The target was a 2-hydroxychromene-2-carboxylate isomerase from an Alphaproteobacteria bacterium. The site was a patch of helices and loops, with aromatic and aliphatic side chains bordered by polar ones.

Target sequence: MSDDKRYIDYYFCLNSPWVYLAQKRLEEIASNNQATIRYFPVDLREMMLRLIGHDDPPARSDLHKAYGKLEMQRWAKRYGLPLSEKPDYYPVSQKRAACMVAAADRFGWDPAPLVFALPRACWAEDRDINDWKTLTAIAEECGFPGDVLVQAAQDSAVLEEFEDNTNRALDRGVFGIPSYVLDGEIFWGQDRLEFLDFRLTEAA

Starting nanobody (VHH), numbered sequentially along the chain: EVQLVESGGGLVQAGGSLRLSCAASGSISSANAVGWYRQAPGKQRVVVASINNGGITIYSNSVKGRFTISRDNAKNTVYLQMNSLKPEDTAVYYCWLWAPSGRQYWGQGTQVTVSS

In silico complex, binder last:
Amino acid sequence: MSDDKRYIDYYFCLNSPWVYLAQKRLEEIASNNQATIRYFPVDLREMMLRLIGHDDPPARSDLHKAYGKLEMQRWAKRYGLPLSEKPDYYPVSQKRAACMVAAADRFGWDPAPLVFALPRACWAEDRDINDWKTLTAIAEECGFPGDVLVQAAQDSAVLEEFEDNTNRALDRGVFGIPSYVLDGEIFWGQDRLEFLDFRLTEAA
Amino acid sequence: EVQLVESGGGLVQAGGSLRLSCAASGSISSANAVGWYRQAPGKQRVVVASINNGGITIYSNSVKGRFTISRDNAKNTVYLQMNSLKPEDTAVYYCWLWAPSGRQYWGQGTQVTVSS
């Protein structure tokens, strides 16, 4: 089975707490099943505009919002990860952070450390992931040459790839983030990682 | 430890061309990236161009279309072809290598001066 390389196509945004909370588990699932994660940061606002005609998030009741906060705390505790109750810089545009991930990937560098560190900066460290100085520092903390990566993230080819990721997501039926795609099958939400793991183990 | 030695700097008239070379003491084929930084008088050192093992290149907007980075793995040499030079390109140019270990190396620099 040496030619049966398995790919998990991962569609996500860098301002998501679920991307932060689940990254290490996703990496563990991939490693245990000898699967390769392919990272596709997407423009969620553009996805929503194309799917439902507007880019506003759906309204949630105060009760539903309170449950969402409870769930974030549950998962943070389950994974042993710090989580800010009221992050200083949220809501925040994730486009610059997404282009950092896309640039690393395009240049042949493993983006996984960035995919963990960028949303952690927002959700656990009270940092502004829309600030180029902050993005440079985060990249350096991950072991990248931060100024090279920031320059690459502004390259028109990287911006086009970020936009193309959104088109690719829609073409594959992705309608929300985080989404994991294995052999055309979509798993939406970090709380579906157990089914992704089961599907990989079943196919082994 | 990697040593980087630049050559090819000098004085050139605006609109002219110059080719910088950087000889590495070790293999560049295994490096994560190689490239060029420059430092203009009174300014911070900034990246100009970089190239990875697969030949993917990235340029700063100020040099895109005018400068071309290339490498010769057999000679362990990195090149920067600089065309259509402007006085704003006046700087010390540093060769740079990002090793697989994560360490970054810079050369001693070569002066490029573009007269108007």

At the start, the binder's Ala33, Asn52, Ile56 and Ile58 gathered around target Phe107. Its CDR3 residues Trp96 and Trp98 covered target Trp109, Phe144, Pro145 and Val148, while framework Tyr37 and Lys64 reached target Asp147 and Asp155, respectively. All structures and outcomes here came from computer prediction, and none was measured in the lab.

## Step 1: A33D and I51V

Together, A33D and I51V were predicted to be very harmful, and both were dropped. In CDR1, Ala33 had rested against target Phe107, which Ile51 in CDR2 only grazed. The variant could not be placed reliably. A carboxylate against that aromatic ring was a plausible cause, though neither swap was tested alone.

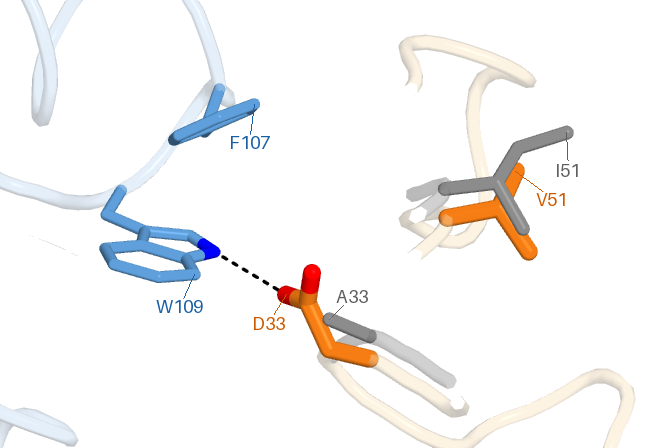
A33D and I51V near target Phe107 and Trp109, with old side chains gray, new ones orange and target residues blue. Dashes in these pictures mark polar contacts in a single prediction; the description keeps to bonds found in a majority of the models.

## Step 2: I56D and Y59W

The CDR2 swaps I56D and Y59W were predicted to be harmless but no improvement, so the starting sequence stayed. Asp56 still touched target Phe107, and Trp59 made a backbone hydrogen bond to target Gln151, which Tyr59 had hardly reached. Binder Asn52 lost its packing on Phe107, and Lys64 its salt bridge to target Asp155, so gains and losses may have cancelled.

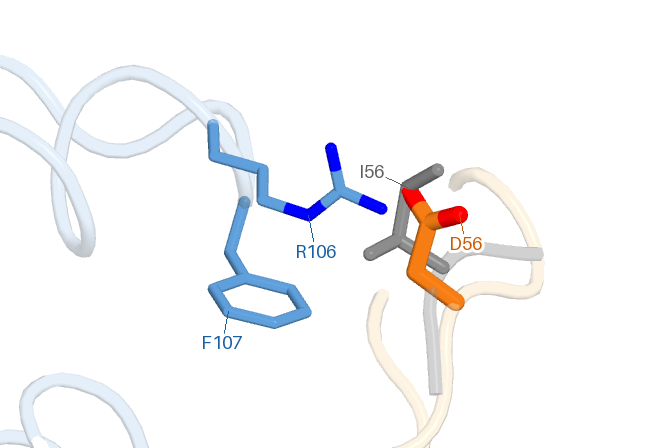
I56D beside target Arg106 and Phe107.

## Step 3: N52H

Predicted affinity fell sharply with N52H, which was rejected. Asn52 in CDR2 had both packed against target Phe107 and hydrogen-bonded to its backbone. Histidine kept the packing and reached target Trp109, but that bond disappeared, as did the binder's Lys64 salt bridge. Since step 2 had lost the bridge without net cost, the hydrogen bond seemed the more important loss.

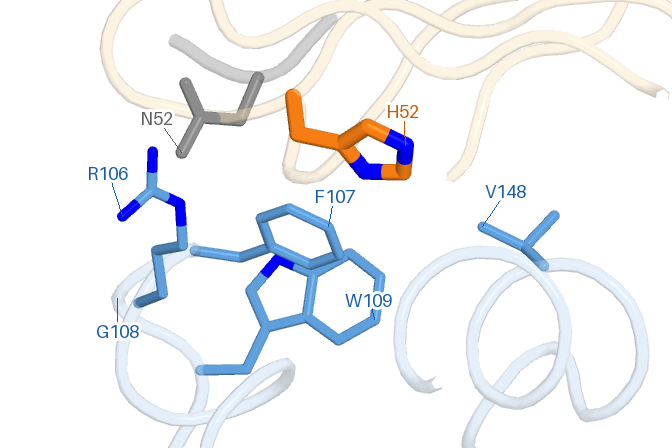
N52H among target Phe107, Gly108 and Trp109.

## Step 4: W98F and S101D

In CDR3, W98F and S101D were predicted to boost binding, and both entered the working design. The smaller Phe98 retained target Trp109 and Pro145 but gave up Phe144, while position 101 had no steady contact before or after. Elsewhere, binder Asn32 gained packing on target Trp109, and Ile56 on target Arg106. The loops may have settled better, but neither swap could be credited alone.

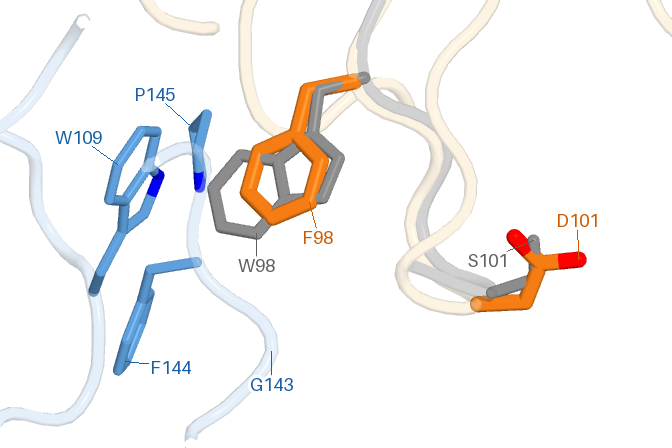
W98F and S101D, with target Trp109, Phe144 and Pro145.

## Step 5: N32Y and I56V

N32Y with I56V was predicted to diminish binding and was set aside. In CDR1, Tyr32 kept asparagine's packing and backbone hydrogen bond with target Trp109, and Val56 still met target Arg106 and Phe107. These unchanged contacts did not explain the decline.

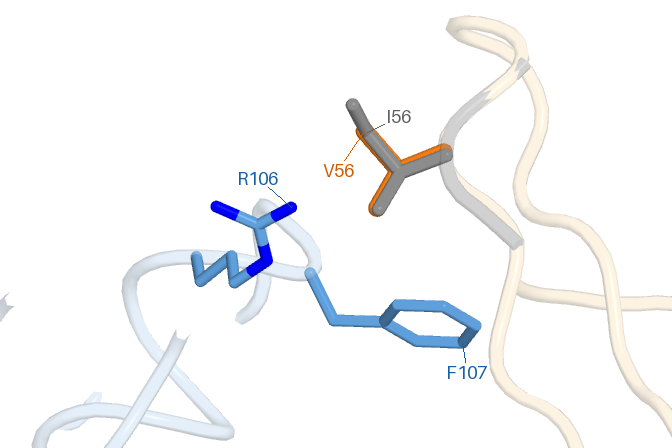
I56V next to target Arg106 and Phe107.

## Step 6: N32D and W96I

With N32D and W96I, predicted affinity fell steeply, so neither was kept. Binder Asn32 had engaged target Trp109, and Trp96 had covered target Pro145 and Val148. No trustworthy model of the new complex emerged. Either a new charge beside Trp109 or less cover over the nonpolar patch could have been responsible.

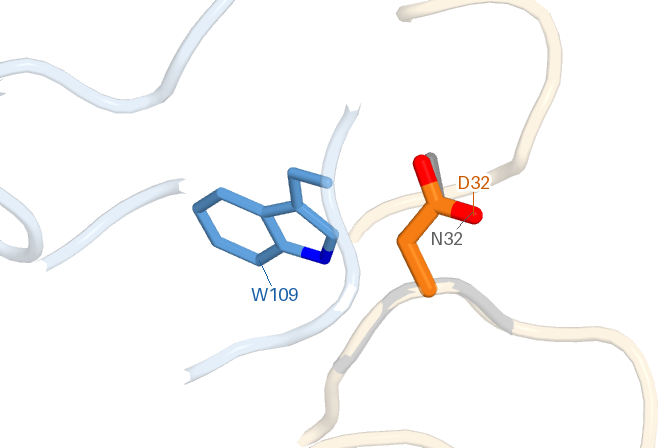
N32D near target Trp109, with the variant overlaid on the earlier design's pose.

## Step 7: N32R and S50T

N32R and S50T were predicted to be helpful and joined the working design. Arg32 preserved the backbone hydrogen bond and packing with target Trp109. In CDR2, Ser50 had only brushed target Phe107 and Val148, whereas threonine packed against both, perhaps because its extra methyl filled a gap. Binder Ile58 also gained target Asp155 and Phe98 gained target Phe144, while Ile56 left Phe107. The two swaps' shares could not be separated.

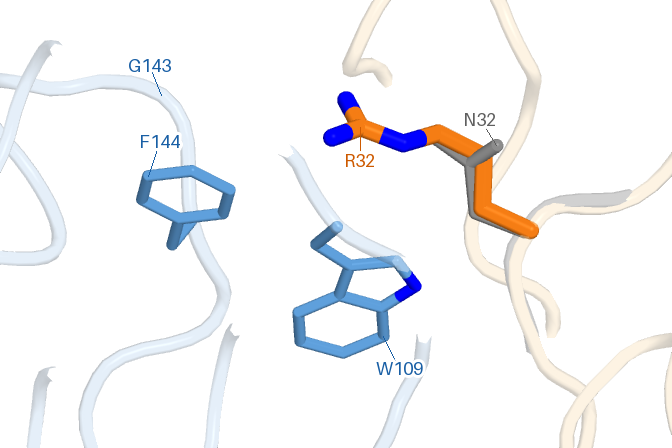
N32R with target Trp109, Gly143 and Phe144.

## Step 8: F98Y and Q104E

The CDR3 pair F98Y and Q104E was predicted to diminish binding greatly and was discarded. Phe98 had sat against target Trp109, Phe144 and Pro145, with binder Gln104 also on that proline. The variant had no dependable pose. An added hydroxyl or a negative charge may have suited this nonpolar surface poorly.

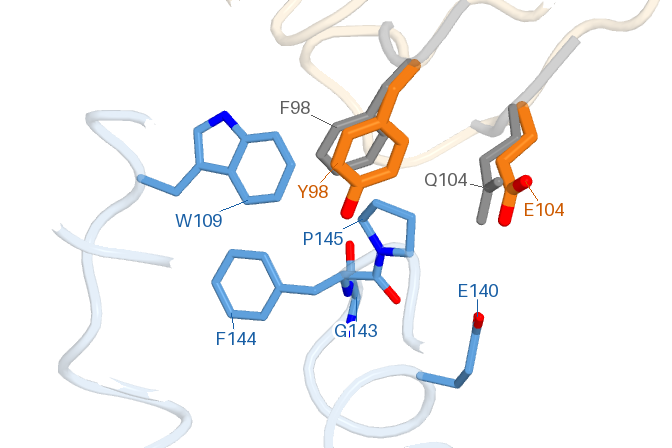
F98Y and Q104E overlaid on the earlier design's pose, near target Trp109, Glu140, Phe144 and Pro145.

## Step 9: I56R and I58L

I56R plus I58L was predicted to be harmful, leaving the working design unchanged. Arg56 kept isoleucine's packing on target Arg106 and added a hydrogen bond to its backbone, but brought two positive charges together. Leu58 held target Phe107, Ala152 and Asp155 while losing Gln151, and binder Thr50 lost target Val148. Repulsion, poorer packing or both could have outweighed the new bond.

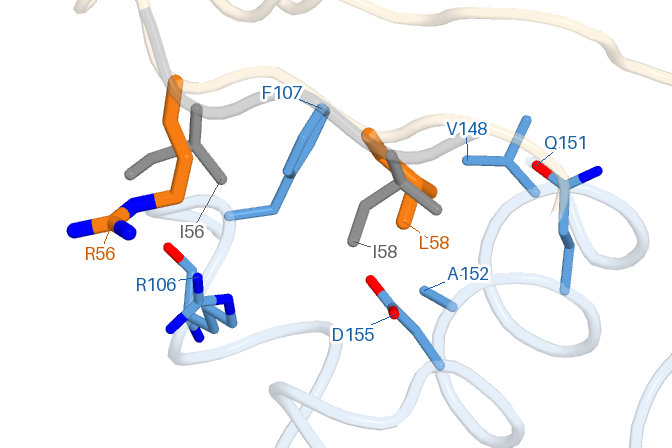
I56R and I58L facing target Arg106, Phe107, Gln151, Ala152 and Asp155.

## Step 10: I58H

Predicted affinity fell with I58H, so isoleucine stayed. Histidine still packed against target Phe107, Gln151 and Ala152, and now hydrogen-bonded to Gln151 and Asp155. However, binder Val47 lost its backbone hydrogen bond to Gln151, and Thr50 and Asn52 stopped packing on Phe107. The new bonds apparently did not repay that disruption.

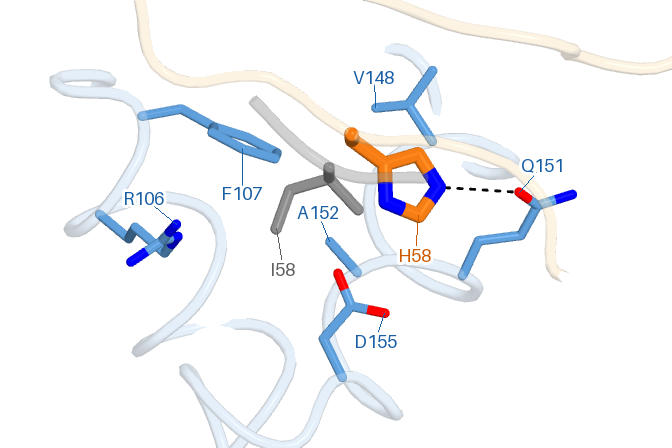
I58H among target Phe107, Gln151, Ala152 and Asp155.

## Step 11: R32K

R32K left predicted affinity about level, and the working design kept arginine. Lysine made the same backbone hydrogen bond and packing with target Trp109, suggesting that either long, positively charged side chain could serve.

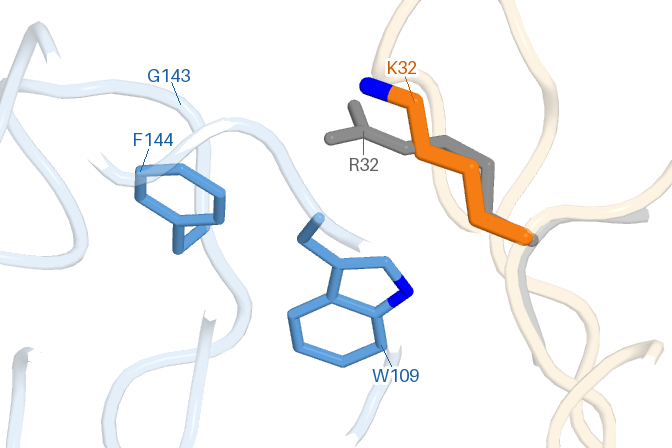
R32K beside target Trp109, Gly143 and Phe144.

## Step 12: Q104W

Q104W was predicted to be severely harmful and went no further. Tryptophan touched target Pro145 as glutamine had, but binder Trp96 lost that proline, and Tyr37 lost both its hydrogen bond and its packing with target Asp147. New contacts, including a salt bridge from binder Arg45 to Asp147, did not compensate. The bulky ring probably shifted this side of the interface.

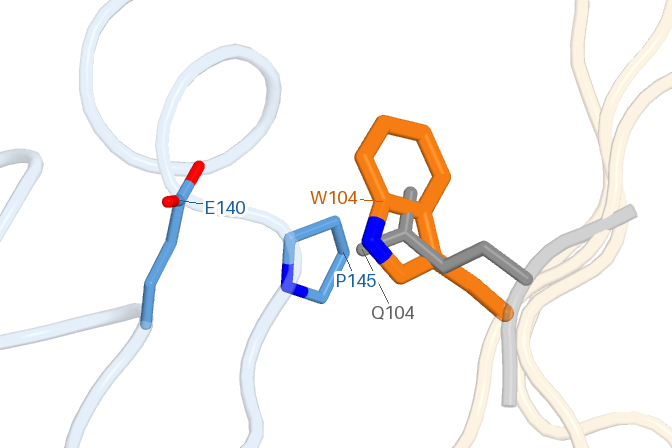
Q104W near target Glu140 and Pro145.

## Step 13: R32I

R32I brought a large fall in predicted affinity and was not retained. Isoleucine still lay against target Trp109, but the backbone hydrogen bond was gone. Branching close to the main chain may have disturbed a geometry that asparagine, tyrosine, arginine and lysine had all allowed.

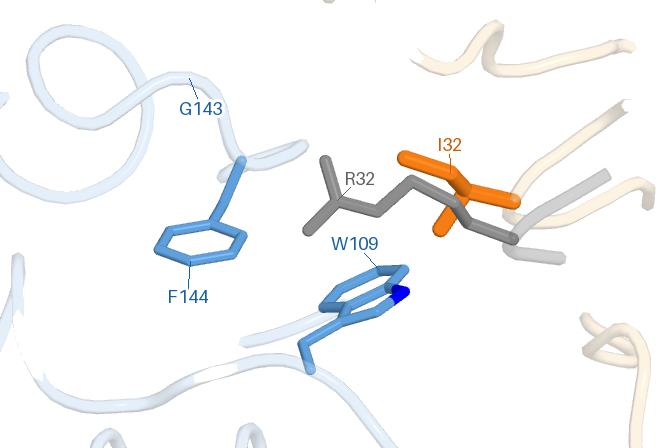
R32I with target Trp109, Gly143 and Phe144.

## Step 14: I56F

I56F was predicted to boost binding and was carried forward. By this stage Ile56 packed only on target Arg106, whereas phenylalanine reached both Arg106 and Phe107. An aromatic ring can lie along an arginine and meet another ring without adding charge, which likely explained the gain.

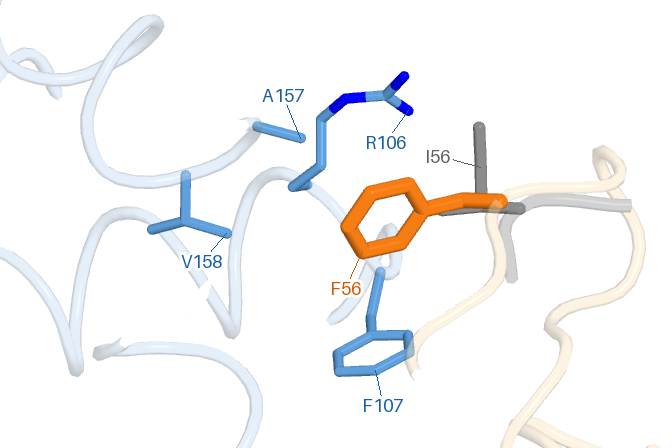
I56F near target Arg106, Phe107, Ala157 and Val158.

## Step 15: R32W and F98L

Predicted affinity fell when R32W and F98L came together, and neither was adopted. Trp32 preserved arginine's contacts with target Trp109. Leu98 kept target Trp109 and Pro145 but lost Phe144, and binder Gln104 came away from Pro145. Thinner CDR3 packing was a possible reason, though Trp32 could also have contributed.

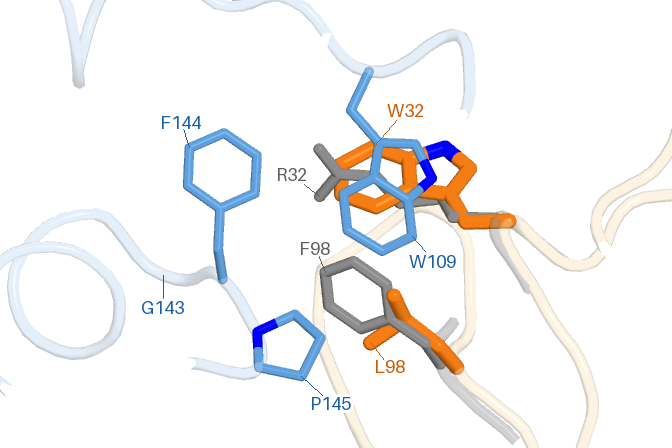
R32W and F98L around target Trp109, Phe144 and Pro145.

## Step 16: T50S and F56R

T50S with F56R was predicted to be very harmful, and both were rejected. Ser50 held target Phe107 but lost Val148, while Arg56 lost Phe107 and put its charge beside target Arg106. The binder's Val47, Ile58 and Gln104 each lost a contact too. Reduced packing and charge repulsion probably both played a part.

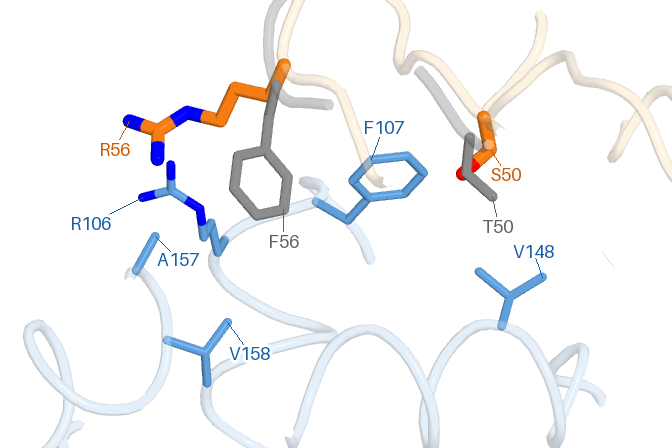
T50S and F56R with target Arg106, Phe107 and Val148.

## What the predictions favored

The best design came from step 14 and carried N32R, S50T, I56F, W98F and S101D. Its predicted binding was far better than the starting nanobody's, with a confidently modelled interface.

Final sequence: EVQLVESGGGLVQAGGSLRLSCAASGSISSARAVGWYRQAPGKQRVVVATINNGGFTIYSNSVKGRFTISRDNAKNTVYLQMNSLKPEDTAVYYCWLFAPDGRQYWGQGTQVTVSS

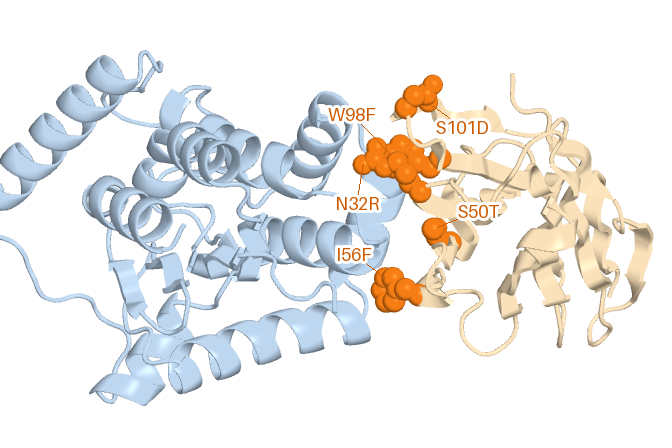
The final complex, with the target pale blue, the binder pale orange and side chains changed from the start as orange spheres.

The predictions favored a binder that enclosed target Phe107 with Thr50, Asn52, Phe56 and Ile58, combining nonpolar packing with asparagine's hydrogen bond to the target backbone. At target Trp109, they favored arginine or lysine at binder position 32, with the backbone hydrogen bond intact. Around target Pro145, they preferred the binder's aromatic Trp96 and Phe98 beside an uncharged Gln104. Framework Tyr37, Val47 and Lys64 supplied polar links to target Asp147, Gln151 and Asp155.

The clearest things to avoid, each tested alone, were isoleucine at binder position 32, histidine at 52 or 58, and tryptophan at 104. Paired swaps also cast suspicion on arginine at 56 and acidic residues at 32, 33 or 104. In these models, a new hydrogen bond or salt bridge did not pay when it came at the cost of established neighboring contacts.